# Fitting a helical minibinder to an AraC family regulator

How can a small helical protein cover a surface on which hydrocarbon and charge lie side by side? This site, on a bacterial AraC family transcriptional regulator, mixes leucine, isoleucine and phenylalanine with arginine, glutamine and glutamate. Burying the nonpolar groups is generally favorable, but any polar group that loses its water needs a new partner.

The target sequence: MKHALEHILNHYQDSFRIEDLAQLVKMSVPSFHRNFKEITGMSPIQFQKQLRLQEARRLLLSGSENAADAAFQVGYESPTQFSREYSRMFGVPPKEDMKRFKVTRDRIRQLFDRIGVPGV

The starting binder, a 70-residue minibinder: MSKSEKEELKKELQELFKEIKQLADEIYFEKFVEMIKNGDSPDDLIEFRKEYEKLKKEFEEFAKKIIKKL

A model of the two together, with the target as the first chain:
């Protein structure tokens, strides 16, 4: 199983077949799926999706890429599908997420001040 | 504090707790990936996931208690 996890980490930008991952670790497809979910808590496809979307978010928030270019870099073929899945995972569309980076820190400090937690 | 001001504070706290949970999920996943790269065993990965799931449930209960007190 370790080799399958490492393979996905190094090749998350490329599509894969579950059968090829199962063969890599010498397991049946049903056993591979079950074992993978026991370890990660998610399917191989969900795990890849999370890798792709978290990396895309880093690219967007660094300011180096627009949403379409970030989507392609992490392996999405459709910017529309990327935006939909990004929004589902992070609760905000990619373009809106790019705008809000500074407000959260100040807001957290203000809220903690109102509830009386020392430490500004 | 007026009733309107208390409702606004509740909504702001709810959004803050949601953002903290989302950030924690992201940091958790980064650490999980780091553990894979470091060669940690499948049993260690399972244990880390289960501990995080427990921590998430505890945070959700704490958040509900704080909101109720307002």

Every structure and outcome here comes from computation, not from an assay.

In the starting model, binder helix 1 runs from target L111 and I108, past target F90, R57 and F47, to target L5 and L9. Binder helix 2 returns alongside target E38 to G41. Each mutant is made from, and compared with, the reference, meaning the best design so far. Edits always refer to the binder.

## The middle of helix 1 and its flanks

The mutant E26R/E30G/F32N is predicted to be strongly deleterious. In the reference, binder E26 forms a salt bridge with target R57 and a backbone hydrogen bond to target Q54, which binder E30 only grazes. Binder F32 rests against target I39, T40 and F47. The mutant cannot be placed reliably, so its contacts are unknown. Charge repulsion, a helix loosened by glycine and the loss of an aromatic ring could each contribute. The starting design remains the reference.

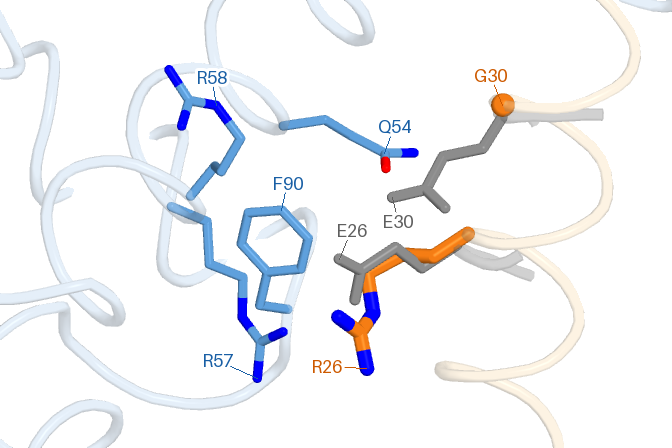
E26R and E30G near target Q54, R57, R58 and F90, with old side chains in gray, new ones in orange and target residues in blue. Dashes in these pictures mark polar contacts in a single prediction; the discussion ignores those that don't recur across predictions.

For E15D/L16V/E26D/F29N, the predicted effect is negative. Binder F29 lies against target F47, Q50, L51 and Q54, whereas N29 hydrogen-bonds to Q50 and touches Q54 but leaves the hydrophobic residues. Binder D26 keeps only the bridge to target R57, V16 trades target I108 for R107 while retaining L111, and position 15 stays peripheral. Elsewhere, binder L13 and E19 gain packing, but Q22 loses its hydrogen bond to target F90 and binder K18 nears the like charge of target R100. The new contacts apparently do not repay the losses, and the edits are dropped.

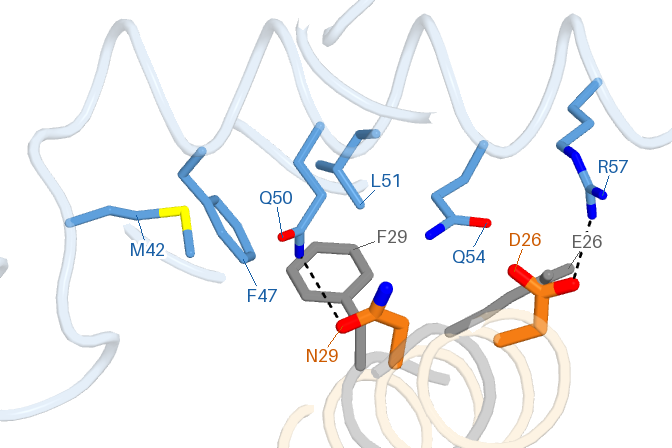
F29N and E26D with target F47, Q50, L51, Q54 and R57.

On its own, L16I is predicted to be neutral. Binder L16 meets target I108 and L111, while I16 makes no consistent contact. That packing therefore seems dispensable in this background, and the reference keeps leucine.

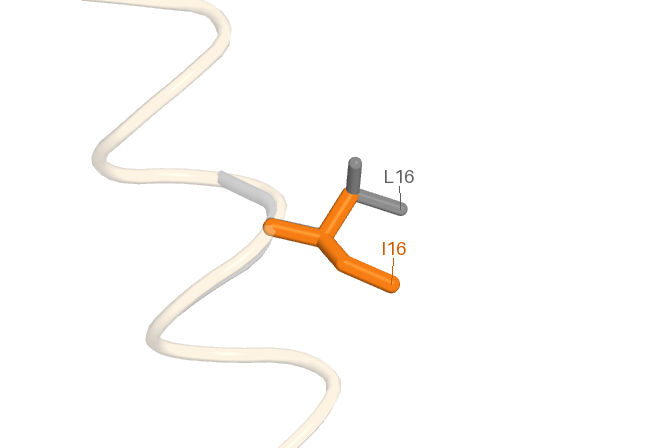
L16I, with the old binder superimposed on the new pose and no target residue near enough to draw.

E15W/F29M/F32N has a strongly negative predicted effect. Binder E15 only brushes target R107, but F29 and F32 both lie against target F47, and the mutant has no trustworthy placement. A flexible methionine and a small amide may be poor substitutes for flat rings, although the added tryptophan could also matter.

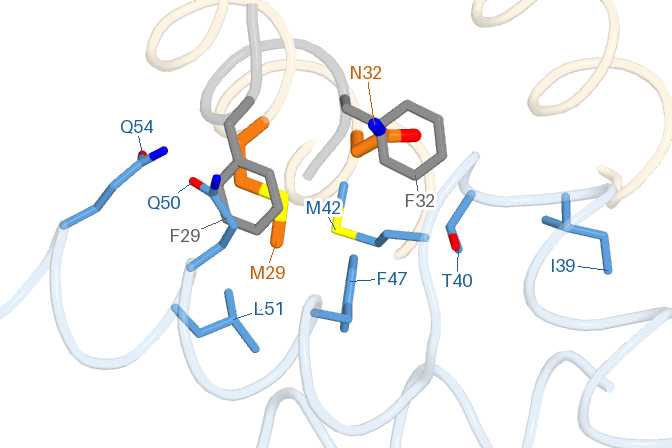
F29M and F32N with target I39, T40, F47, Q50, L51 and Q54.

Q22Y/F29G/F32T is predicted to be highly deleterious. Binder Q22 normally lies on target F90 and hydrogen-bonds to its backbone. That amide is replaced along with both rings around target F47, and no dependable complex emerges. Glycine and threonine are plausibly too small to cover the patch, and neither favors a helix.

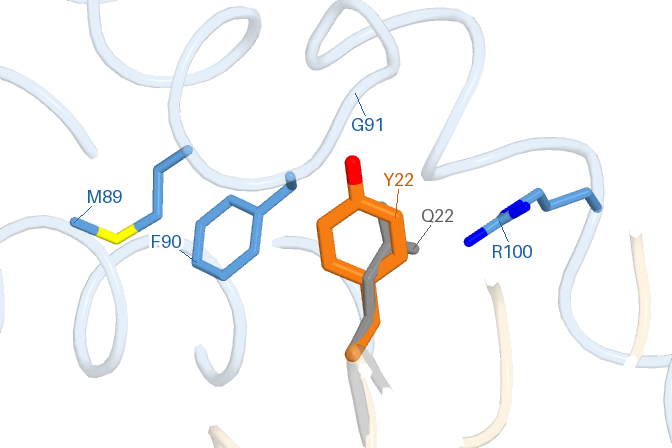
Q22Y near target M89, F90, G91 and R100, with the mutant superimposed on the reference pose.

## Helix 2 and the contact face of helix 1

With E12D/E30L/R49D, the predicted effect is large and negative. In the reference, binder E12 pairs with target R114, while binder R49 hydrogen-bonds to the backbone of target E38 and lies over T40 and G41. Binder E30 contributes little contact. The mutant's position is uncertain even though F29 and F32 remain. Aspartate lacks arginine's reach and cannot donate to a backbone carbonyl, which offers one explanation, but R49D is not tested alone.

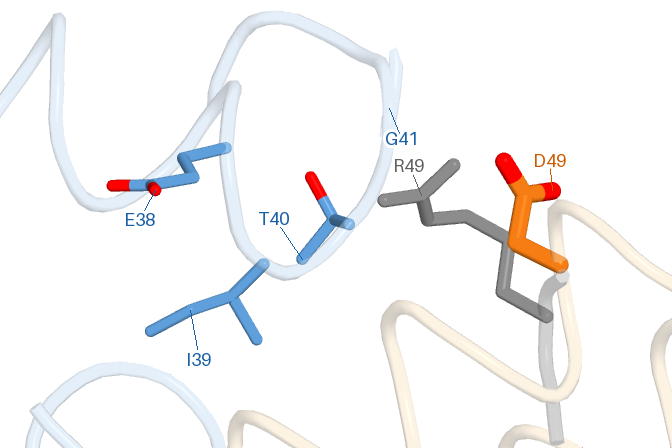
R49D beside target E38, I39, T40 and G41.

The combination E19Q/F29Y/F32W/I36V is predicted to be strongly deleterious. It removes the charge that pairs binder E19 with target R100, enlarges both rings at target F47, and shortens binder I36, which covers target L5 and L9. No reliable arrangement is found. Keeping aromatic character is not enough here, perhaps because the fit also depends on shape.

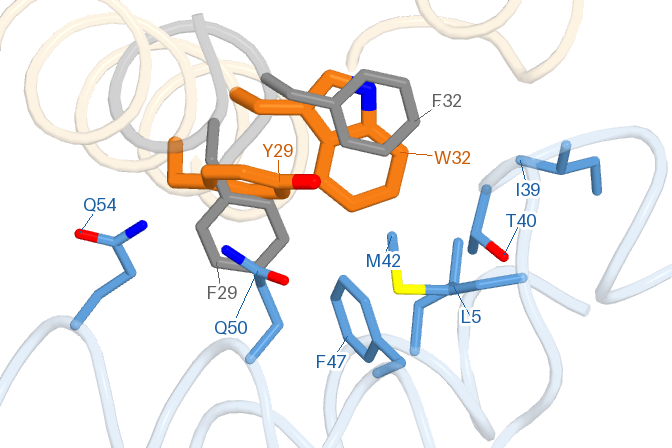
F29Y and F32W among target L5, I39, T40, F47, Q50 and Q54.

L9A/E26K/F32L/I36M gives a sharply negative predicted effect. Binder L9 sits at the fringe, near target L111 and R114, while the other edits alter established contacts. Lysine puts a positive charge where binder E26 faces target R57, and leucine and methionine reshape the surface offered to target I39, F47, L5 and L9. Either change could be costly, but without a credible model of the complex they cannot be distinguished.

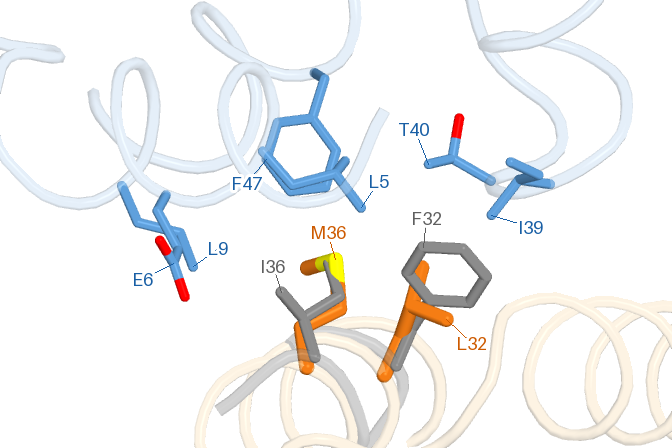
I36M and F32L with target L5, E6, L9, I39, T40 and F47.

The mutant E19Y/E26I/F29N/R49V is predicted to be severely deleterious. It removes the acidic partners of target R100 and R57, the ring against target L51, and the arginine that reaches the backbone of target E38. Its placement is unresolved, possibly because so much of the interface changes at once. The starting design is still the reference.

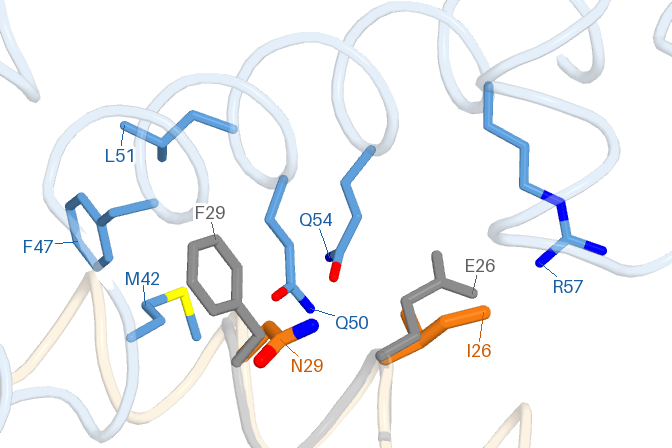
F29N and E26I near target F47, Q50, L51, Q54 and R57, with the mutant overlaid on the reference pose.

## Around target R100, F90 and Q54

The single edit E19F is predicted to be beneficial. Binder E19 forms a salt bridge with target R100, yet F19 has no persistent target contact in the new model, so the contacts do not explain the gain. An exposed salt bridge can be worth little, since water already solvates both charges well. E19F is carried forward into the new reference.

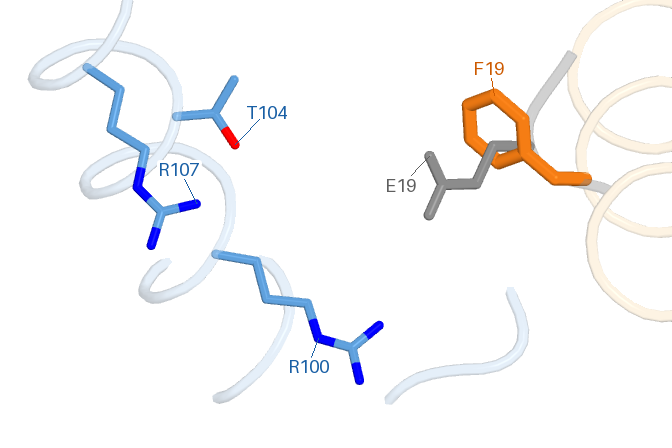
E19F with target R100, T104 and R107.

For S4K/Q22M/V33N/E51A, the predicted effect is negative. Binder M22 lies against target F90 and R57 but lacks the hydrogen bond that Q22 makes to the F90 backbone. Binder N33 still meets target L9, and binder positions 4 and 51 stay out of contact. Binder F29 shifts from target F47 and L51 toward M42. That shift and the missing hydrogen bond may outweigh the gains, which include a salt bridge from binder E15 to target R100. The reference is unchanged.

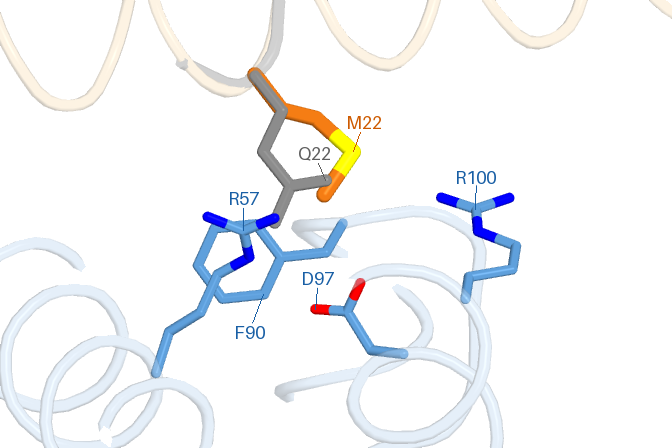
Q22M near target R57, F90, D97 and R100, with the old binder overlaid on the new pose.

E26S/Y28T/V33N/D40A is predicted to be neutral. In the current reference, binder E26 pairs with target R57 and touches F90, whereas S26 hydrogen-bonds to target Q54. Binder N33 stays on target L9, joined by binder K37, and binder F19 now reaches target R100. Positions 28 and 40 make no lasting contact before or after. The salt bridge from position 26 thus appears replaceable, though this mutant is not adopted.

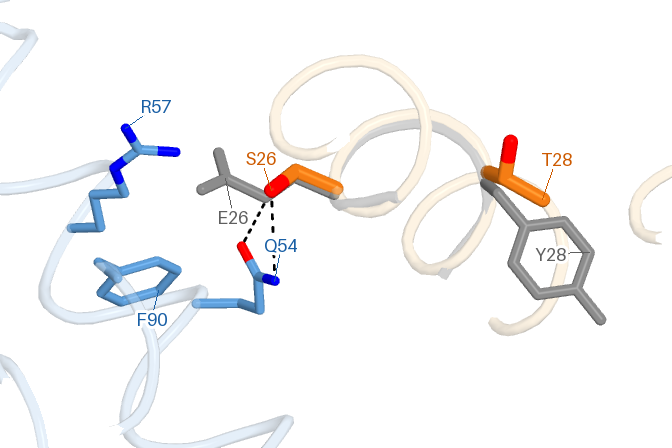
E26S and Y28T with target Q54, R57 and F90, the old binder superimposed on the new pose.

Q22P/F29Y/F32L/P42F has a large negative predicted effect. The original side chains contact target F90, the patch around F47, and I39, and the mutant cannot be positioned with confidence. Proline at binder position 22 may disrupt helix 1, while the other edits change the shape of the hydrophobic face. None is kept.

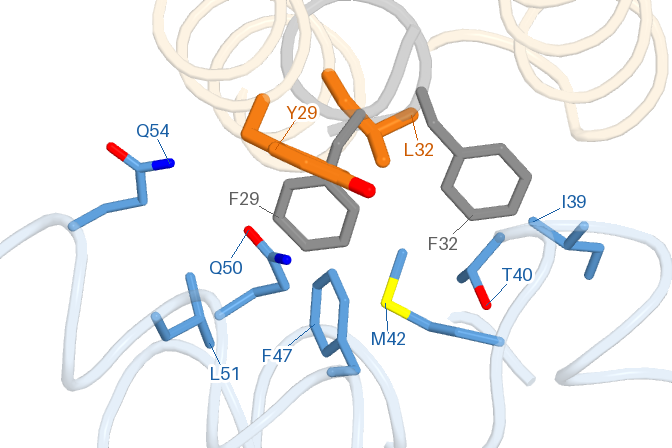
F29Y and F32L among target I39, T40, F47, Q50, L51 and Q54.

With Q22I/E26S/K37R, the predicted effect is positive. Binder I22 keeps contact with target F90 while giving up the backbone hydrogen bond. Binder S26 exchanges the bridge to target R57 for a hydrogen bond to Q54, and binder R37 settles on target L9, which the lysine only skims. A nonpolar group on a ring and a hydroxyl beside an amide are sensible matches, but no single edit can take the credit. All three enter the reference.

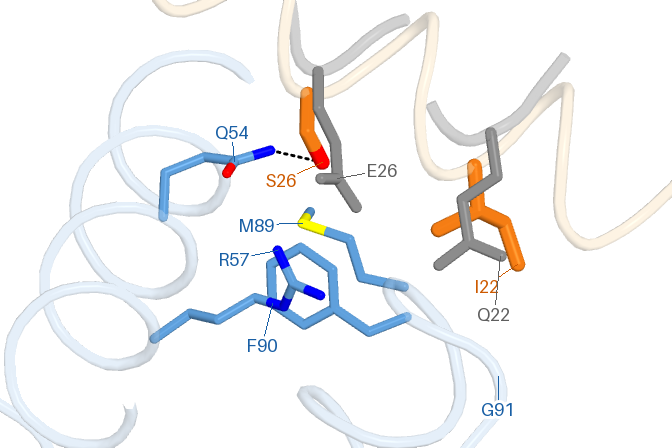
E26S and Q22I beside target Q54, R57, M89, F90 and G91.

F19V/D40A/K57A is predicted to have essentially no effect. In this reference binder F19 leans on target R100, and V19 loses that contact. Binder A40 gives up a glancing approach to target K2, and binder position 57 remains out of contact. These contacts seem to matter little here, and the reference stands.

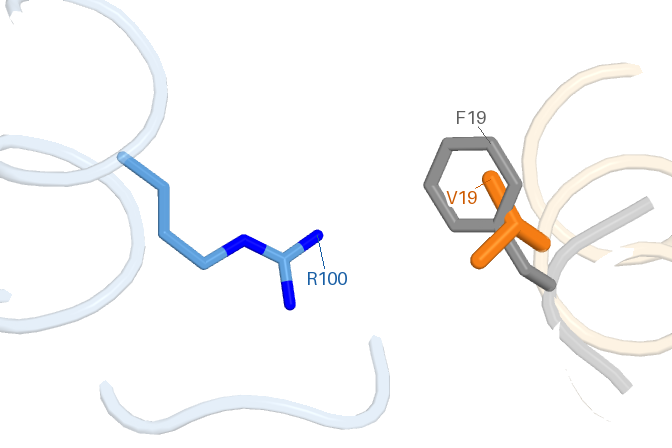
F19V next to target R100.

F19V/I22L/R37Q/L45I is predicted to be strongly deleterious. Binder L22 still meets target F90, but binder V19, Q37 and I45 now only graze target R100, L9 and I39, respectively. Binder F32 also loses target I39. Since F19V is tolerated in the previous mutant, the other edits or their combination are the likelier cause. Modest substitutions may add up to a loose interface, and these are discarded.

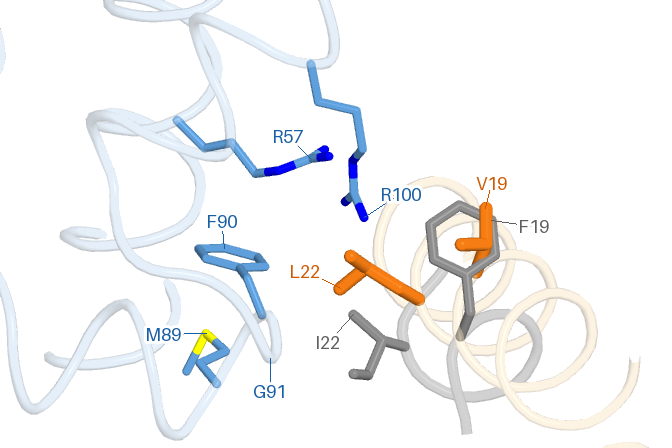
I22L and F19V with target R57, M89, F90, G91 and R100.

## Along the target helix from F101 to L111

For L16I/L23E/I27A/K69G, the predicted effect is positive. None of these positions holds a stable target contact in the reference. Now binder I16 lies against target I108 and L111, and binder E23 forms a salt bridge with target R57 while touching F101. Binder A27 and G69 remain out of contact. In addition, binder E12 pairs with target R107, binder L13 meets target L111, and binder F19 meets target F101. L16I alone is neutral in the starting design, so the gain probably depends on the accompanying edits or the changed background. All four edits are retained.

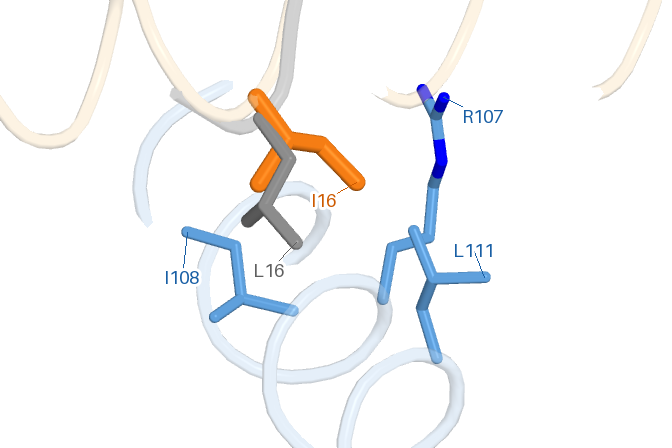
L16I near target R107, I108 and L111, with the old binder overlaid on the new pose.

## The interface as a whole

The best design overall carries L16I/E19F/Q22I/L23E/E26S/I27A/K37R/K69G. Relative to the start, the predicted effect is large and positive, and the interface is modelled with confidence.

Its sequence: MSKSEKEELKKELQEIFKFIKIEADSAYFEKFVEMIRNGDSPDDLIEFRKEYEKLKKEFEEFAKKIIKGL

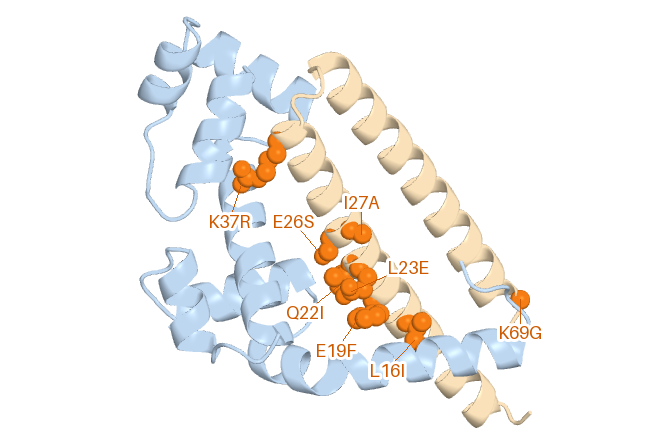
The final complex, with the target in pale blue, the binder in pale orange and side chains that differ from the start as orange spheres.

The predictions favor a hydrophobic center with phenylalanine at binder positions 29 and 32, covering target F47, L51 and I39. Every mutant that replaces either ring fares worse, although each also carries other edits. Beside this center, binder V33, I36 and the long side chain of R37 cover target L9, with I36 also reaching target L5. On helix 2, nonpolar P42, L45 and I46 surround target I39, and binder R49 donates hydrogen bonds to the backbone of target E38 and I39.

Along the rest of helix 1, the favored design places nonpolar L13, I16 and F19 against the target helix from F101 to L111, and binder I22 against target F90. Polar partners complete the fit: binder S26 for target Q54, and binder E23 and E12 for target R57 and R107. Not every target arginine needs an acid, since the predictions prefer phenylalanine to glutamate at binder position 19.

The changes to avoid are inferred from combined edits. They include shrinking or enlarging the central rings, replacing binder R49 with a short side chain, placing a positive charge opposite target R57, thinning the packing on target I39 and L9, and putting glycine or proline in the middle of helix 1.